The target is a cupin domain-containing protein from Chloroflexota.

Target sequence: MQAFGDYTVVSHHEFPECSLRVLRLEPGQEVAPHYHAHCAQSYLALDGSVEVRVGEVRTVLAPGQAQRVPTGQVHGIRPVGGPATVLSVSVPPLRADDHFPIGAATGEVVSRE

Starting nanobody, numbered sequentially like the target: EVQLVESGGGLVQAGESLRLSCAASGSIISSNNVGWYRQPPGKQREGVAAIYSDGDTDYAESVKGRFAISKANAKNTVYLQMNSLRPEDTAVYYCKVKKGITSYWGQGTQVTVSS

The predicted pose of the binder on its target:
Amino acid sequence: MQAFGDYTVVSHHEFPECSLRVLRLEPGQEVAPHYHAHCAQSYLALDGSVEVRVGEVRTVLAPGQAQRVPTGQVHGIRPVGGPATVLSVSVPPLRADDHFPIGAATGEVVSRE
Amino acid sequence: EVQLVESGGGLVQAGESLRLSCAASGSIISSNNVGWYRQPPGKQREGVAAIYSDGDTDYAESVKGRFAISKANAKNTVYLQMNSLRPEDTAVYYCKVKKGITSYWGQGTQVTVSS
């Protein structure tokens, strides 16, 4: 298991149709607000609970529950009630240059893409 | 350069309280996520409490209702109030601030809870 920035990428799988990522988040970690210009994403809670923010709407996912994020929509992820594991599915596959952070002009947001 | 210094640890009896402080050398507490982590003897470090830059808080289930995180932006300090302490809370406690891609960690403060 590797630690990457503000969360851990447990695994990453790239297929012609989609990208799959399994993420682990501890309290205080997050996938910071950002959007994608080319893919839509879906998040599915695998263990623990996560809050997914899509625009101004906050939805808490219990294990087995999912939330779709349309292309171009600003979104972010935080754990709720302790550590969590979430599956991210990107369709079409997530491109390395398809990550646009919001609010923080601190330089590039480095993520595993 | 950011430095984080934890203080307030010590030896206490079960049921007592402690308040930990994390003082930052830079003005970074108000605009960044801050977490408290702990490493029990012989175990991996685990997240226990967090305060996000927007003020939202979260807690590990094992400490929820007993621990409270807060911050004083003017003092560039984050606090962890630990009530109703139990022997299983024994650990070295660390604060962490994420600024951009860099994580800053304190040196840690020991909390020991005897039964």

Every structure and every effect on binding described here is computed, not measured.

## Mutant 1: I28V/V34S/D56V

With I28V/V34S/D56V, predicted binding is greatly reduced relative to the starting design, our first template. Binder I28 and V34 in CDR1 have no stable contact with the target. D56 in CDR2 lies near the like-charged target E51 but forms salt bridges with target R53, R58 and R78, which valine cannot do. Serine at 34 might also weaken the nanobody's core. The mutant has no reliable docked structure, and the edits cannot be judged separately.

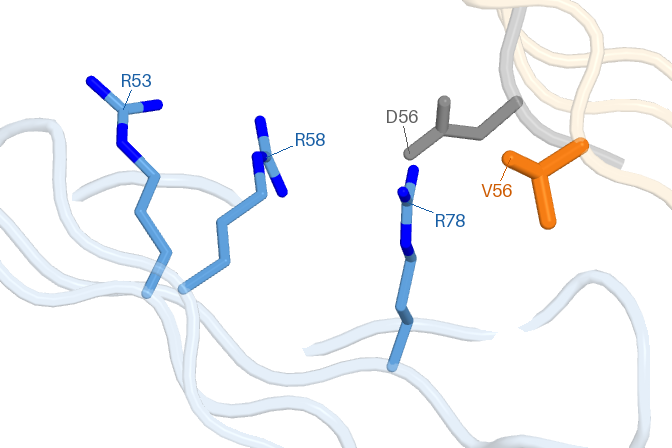
D56V near target R53, R58 and R78, with the old side chain gray, the new one orange and target residues blue. Each close-up shows one of several predicted models, with close polar atoms joined by dashes; the discussion ignores those that don't recur across predictions.

## Mutant 2: A50E/K98Y/S103L

Computed binding goes down sharply with A50E/K98Y/S103L. In the template, A50 in CDR2 rests against target P27, while K98 in CDR3 hydrogen-bonds to the backbone of target G5 and lies against D6. S103, also in CDR3, has no lasting contact. Putting a charge against proline or removing one beside aspartate could each be costly, but the mutant cannot be placed with confidence and the cause stays open.

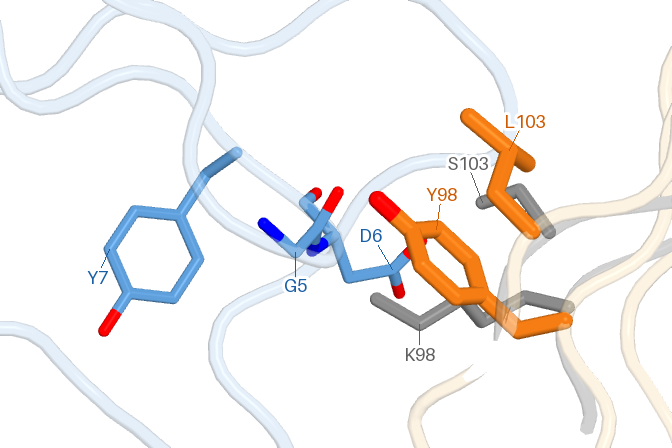
K98Y and S103L near target G5, D6 and Y7, with the mutant laid onto the template's pose.

## Mutant 3: K96G

K96G leaves predicted binding essentially unchanged. K96 in CDR3 only grazes target D6 and Q29, and the glycine grazes F4. Binder Y37 and K98 now pack against target F4, and R45 against target M1, but K98 loses its packing on D6. These changes appear to balance, and the template is retained.

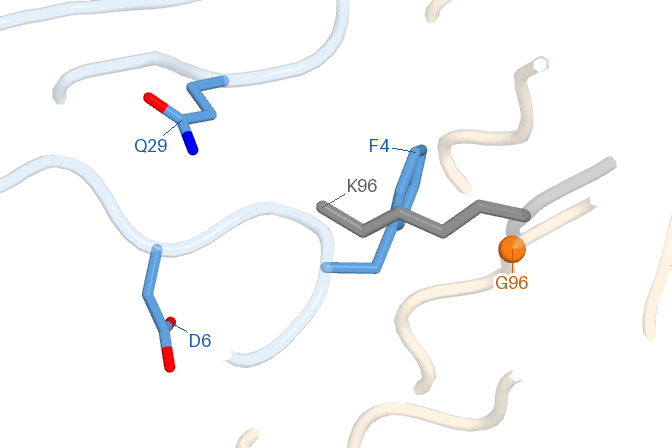
K96G beside target F4, D6 and Q29.

## Mutant 4: D56G

D56G gives a predicted loss. The aspartate's salt bridges with target R53, R58 and R78 give way to a glancing contact with R78, and nearby binder D54 loses its bridge to R53. Glycine removes the like charge near target E51, but it offers neither charge nor a side chain to pack, which probably explains the loss.

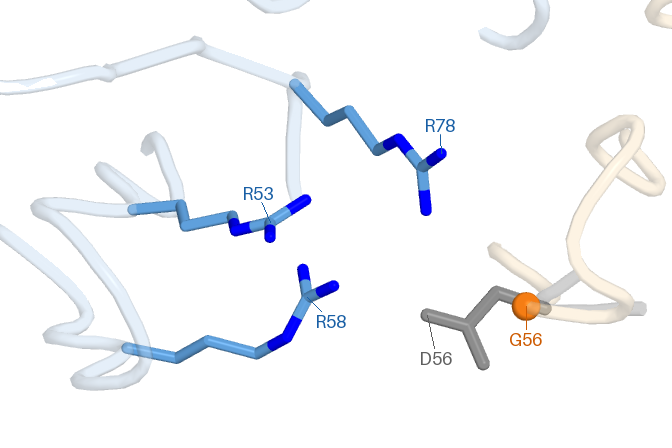
D56G beside target R53, R58 and R78.

## Mutant 5: N33Q

Predicted binding is much weaker with N33Q. In the template, N33 in CDR1 hydrogen-bonds to target E30. Glutamine carries the same amide one carbon farther out, yet no dependable complex emerges. This suggests that reach matters here as well as hydrogen-bonding ability.

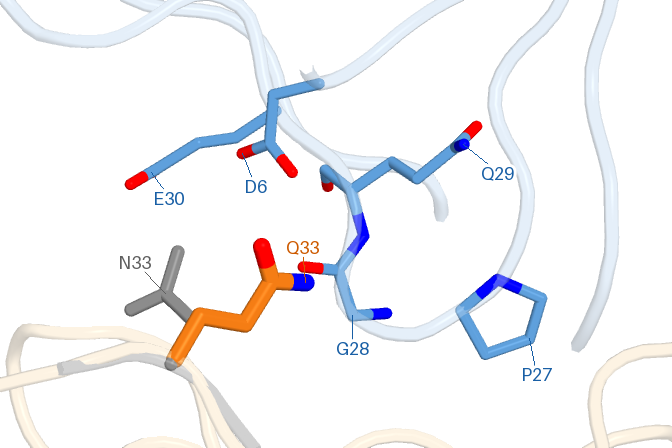
N33Q, laid onto the template's pose, near target D6, P27, G28, Q29 and E30.

## Mutant 6: D54W

D54W causes a large predicted loss. D54 in CDR2 forms salt bridges with target R53 and R78, and tryptophan replaces its small carboxylate with a bulky, neutral ring system. The mutant's position on the target is uncertain, so lost charge and added bulk are both possible causes.

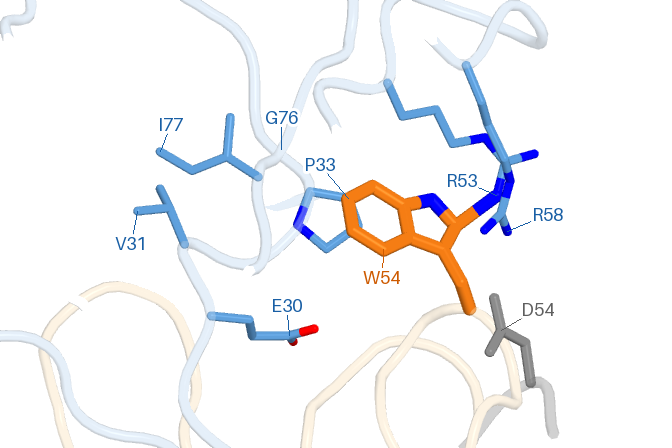
D54W with target E30, V31, P33, R53, R58, G76 and I77.

## Mutant 7: D54E/D58E/Y59T

The CDR2 mutant D54E/D58E/Y59T is far inferior in predicted binding. Besides the salt bridges of D54, the template has D58 packing against target V80 and hydrogen-bonding to the backbone of G81 and G82. Binder Y59 makes a backbone-to-backbone hydrogen bond with that same G82.

The glutamates keep their charges but reach farther, which may spoil the fit, while threonine could alter the local backbone. Without a trustworthy structure or separate mutants, no single edit can be blamed.

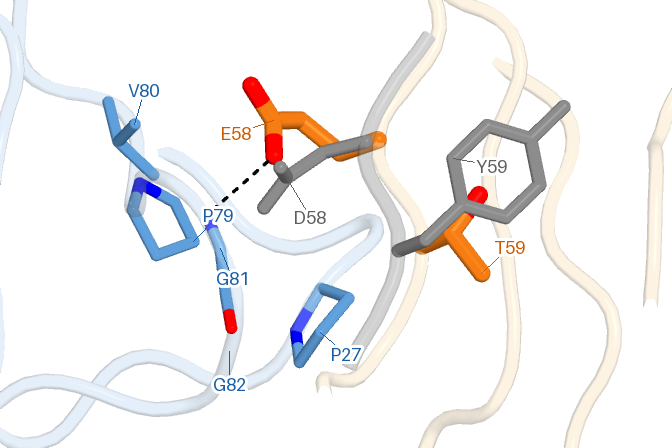
D58E and Y59T near target P27, P79, V80, G81 and G82.

## Mutant 8: D54V

With D54V, computed binding falls steeply, and no convincing docked arrangement is found. Valine is much closer to aspartate in size than tryptophan is, but it too cannot form salt bridges with target R53 and R78. Lost charge is therefore a more economical explanation for both mutants than bulk.

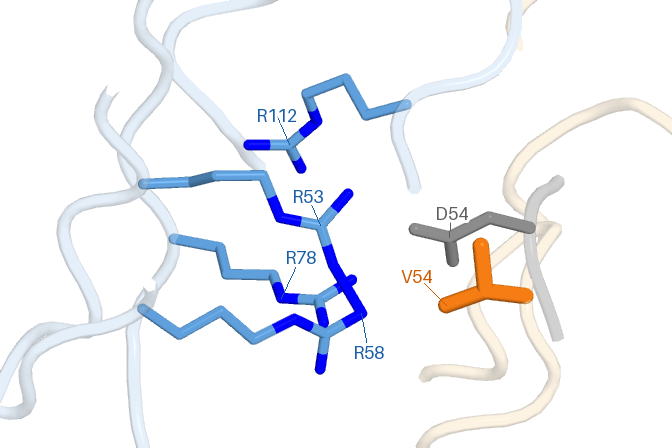
D54V with target R53, R58, R78 and R112.

## Mutant 9: N33K

N33K greatly reduces predicted binding. Lysine might seem a natural partner for target E30, to which the asparagine hydrogen-bonds, but the mutant has no well-defined placement. Both lysine and glutamine are longer than asparagine, so the site may require a short side chain.

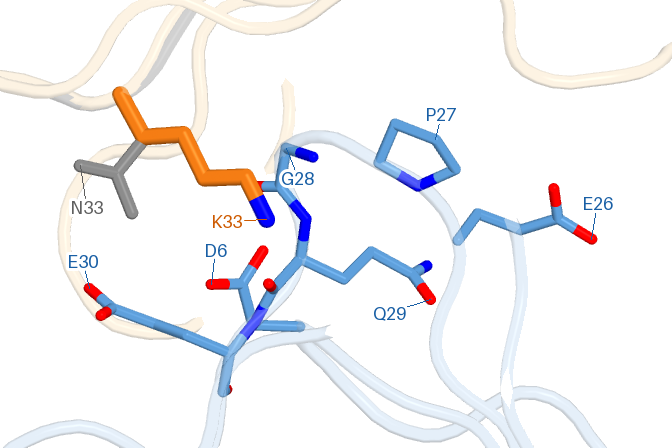
N33K, laid onto the template's pose, near target D6, E26, P27, G28, Q29 and E30.

## Mutant 10: V34A/D56G/D58N

Predicted binding is weaker for V34A/D56G/D58N. Binder position 34 has no steady contact before or after. G56 again gives up the aspartate's salt bridges, D54 loses its bridge to target R53, and binder Y52 stops packing against target E30.

N58 keeps the aspartate's contacts while adding packing against target P27 and G82 and a hydrogen bond to the backbone of P79. Since D56G alone also gives a predicted loss, this result need not count against D58N. The starting design remains the template.

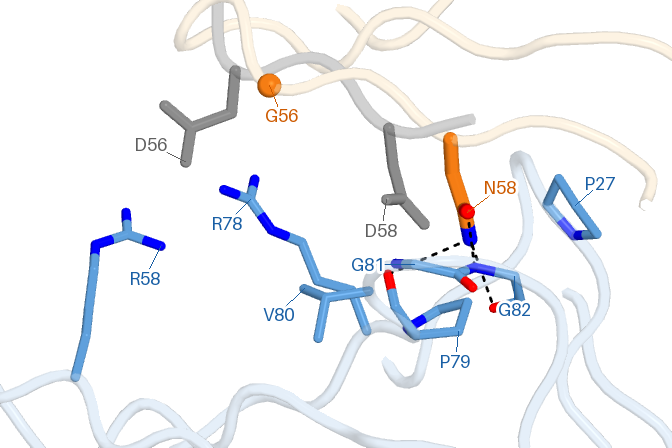
D58N and D56G with target P27, R58, R78, P79, V80, G81 and G82.

## Mutant 11: S31T/D58N/K98R

Predicted binding is improved by S31T/D58N/K98R. Position 31 in CDR1 stays clear of stable contact. N58 retains the contacts with target V80, G81 and G82, adds packing against P27 and hydrogen-bonds to the backbone of P79. Unlike a carboxylate, its amide can donate a hydrogen bond to a backbone carbonyl.

R98 gives up the lysine's hydrogen bond to target G5 but forms a salt bridge with D6, and framework Y37 gains packing against target E26. Both D58N and K98R are plausible contributors, though neither is isolated. All three edits enter the template.

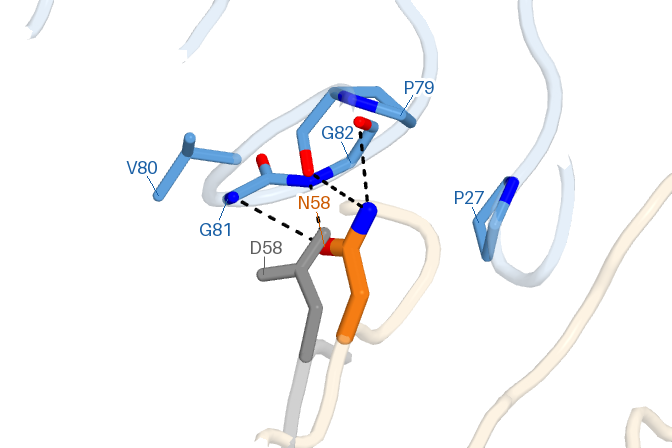
D58N beside target P27, P79, V80, G81 and G82.

## Mutant 12: K96G

On the new template, K96G makes computed binding go up. Here K96 forms a salt bridge with target D6, and the glycine trades this for a light touch on F4. Binder Y37 gains packing against target F4 and a hydrogen bond to Q29, and R45 packs against target M1. In exchange, Y37 leaves target E26, and N58 loses its packing on V80 and its hydrogen bond to G81.

Removing the lysine may let the target's N-terminus settle against the framework. The same edit makes no difference in mutant 3, so its value seems to depend on its surroundings, perhaps because R98 can now pair with D6. K96G is carried forward.

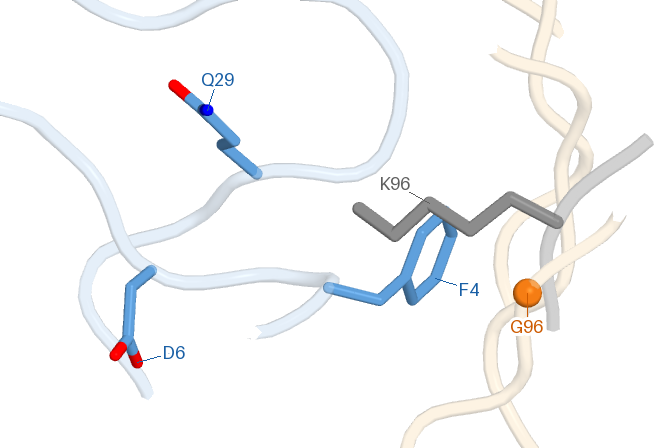
K96G beside target F4, D6 and Q29.

## Mutant 13: D56F

With D56F, predicted binding is about the same. In this template, D56 bridges only to target R78 and still lies near E51. Phenylalanine removes both the attraction and the repulsion, and packs against R78 and V80. Binder N58 regains its hydrogen bond to target G81 but loses packing against P79. Nonpolar contact apparently compensates for the salt bridge, and the template keeps D56.

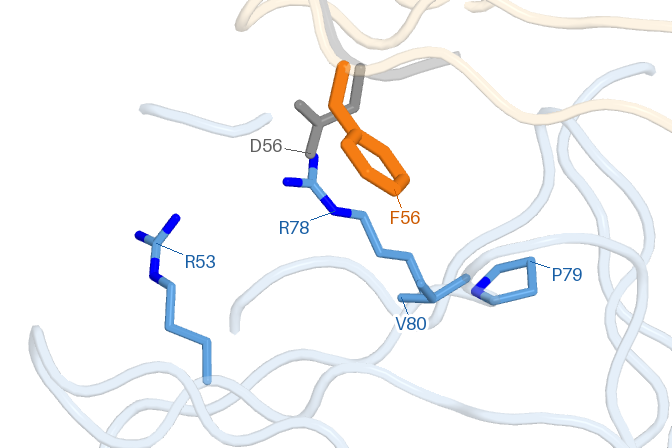
D56F with target R53, R78, P79 and V80.

## Mutant 14: G35M

G35M makes predicted binding much weaker. G35 in CDR1 just brushes target F4, whereas methionine packs against G28. Binder N58 gains a hydrogen bond to target G81, and R98 gains packing against D6. However, Y37 loses its hydrogen bonds to target Q29 and the P27 backbone, and R45 leaves target M1. The added bulk probably pushes the target away from these framework residues.

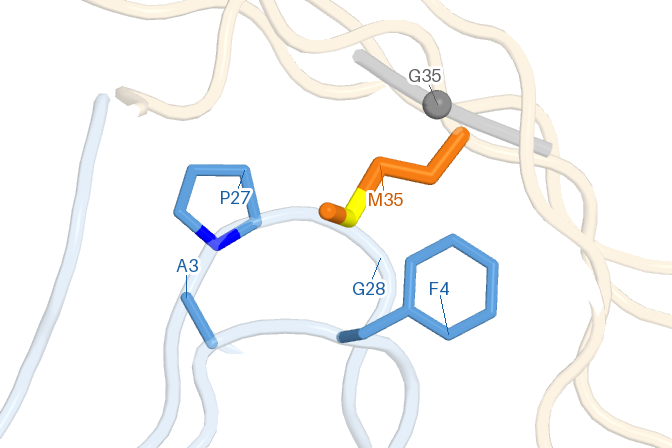
G35M with target A3, F4, P27 and G28.

## Mutant 15: D54N

Computed binding drops heavily with D54N, and the complex can no longer be modelled with confidence. Asparagine nearly matches aspartate in shape but cannot make its salt bridges with target R53 and R78. Together with D54W and D54V, this points strongly to a need for negative charge at 54.

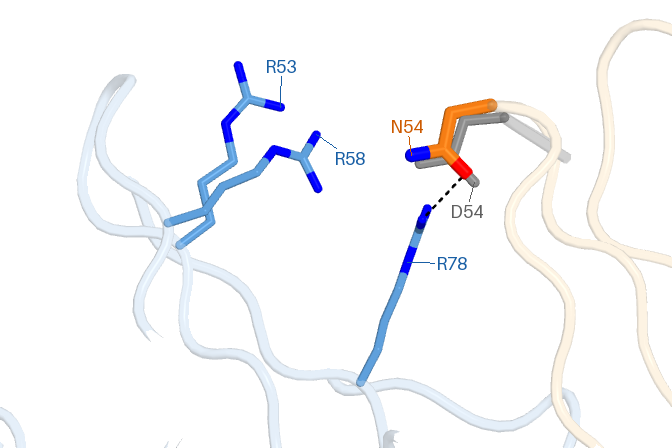
D54N near target R53, R58 and R78.

## Mutant 16: D56M

D56M brings a predicted gain. Methionine gives up the salt bridge with target R78, removes the like charge near E51 and packs against R78 and V80. Binder N58 recovers its packing against V80 while losing that against P79.

Phenylalanine reaches the same target residues without a gain, so the contacts alone do not explain the difference. A flexible chain may fit between arginine and valine better than a rigid ring. D56M joins the template.

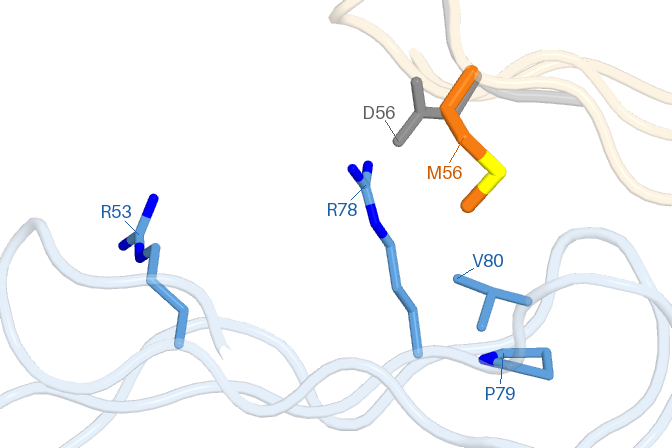
D56M with target R53, R78, P79 and V80.

## Mutant 17: S103M

Predicted binding is far weaker with S103M. In the current template, S103 packs against target A3 and F4 and hydrogen-bonds to the F4 backbone. Methionine keeps only the packing against F4. Binder Y37 and Y52 also lose their hydrogen bond and packing, respectively, with target Q29, and G47 loses a backbone hydrogen bond to target E26. A longer side chain with no hydroxyl seems to unsettle the interface well beyond its own site, and serine stays.

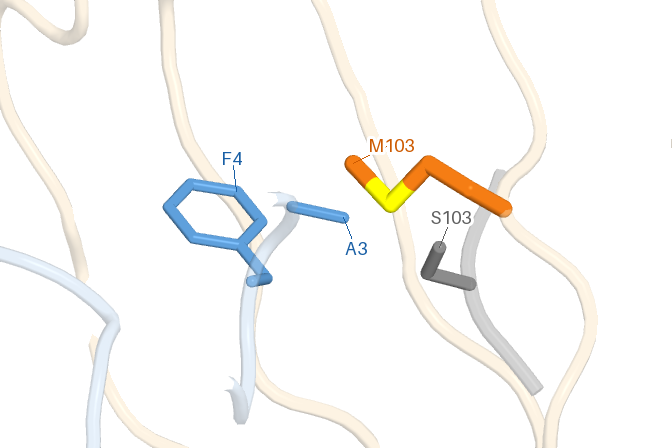
S103M beside target A3 and F4.

## What the target wants from a binder

The best design is mutant 16, which carries S31T/D56M/D58N/K96G/K98R. Its interface is modelled with confidence, and its predicted binding is far stronger than that of the starting design.

Final sequence: EVQLVESGGGLVQAGESLRLSCAASGSIISTNNVGWYRQPPGKQREGVAAIYSDGMTNYAESVKGRFAISKANAKNTVYLQMNSLRPEDTAVYYCGVRKGITSYWGQGTQVTVSS

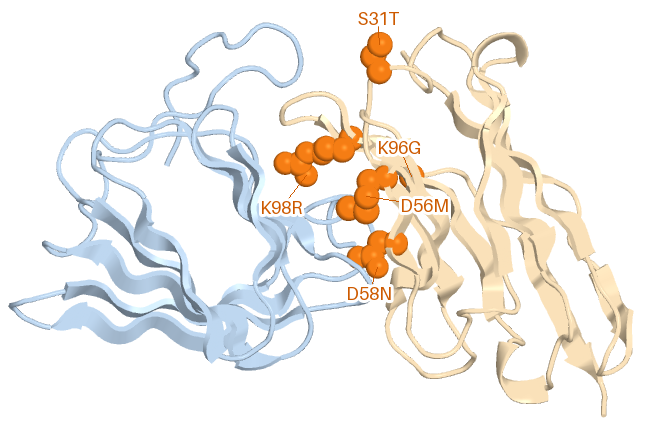
The final complex, with the target pale blue, the binder pale orange and side chains that differ from the start as orange spheres.

Along target R78 to G82, the predictions favor aspartate at binder 54 to pair with R78, and a flexible nonpolar methionine at 56 to cover R78 and V80. Asparagine at 58 suits the exposed backbone of P79 and G82, although it is never tested alone.

At the target loop from E26 to E30, they favor a short amide at binder 33 for E30 and room at 35. Binder Y37 and Y52 hydrogen-bond to this loop, and A50 rests against P27.

At the target's N-terminus, the favored design has arginine at 98 for D6, glycine at 96 alongside it, and a small hydroxyl side chain at 103 for the F4 backbone. Framework Y37, R45 and W105 supply packing against target M1, A3 and F4.

The predictions argue against removing the charge at 54, lengthening the side chain at 33, cutting 56 back to glycine, or adding bulk at 35 or 103.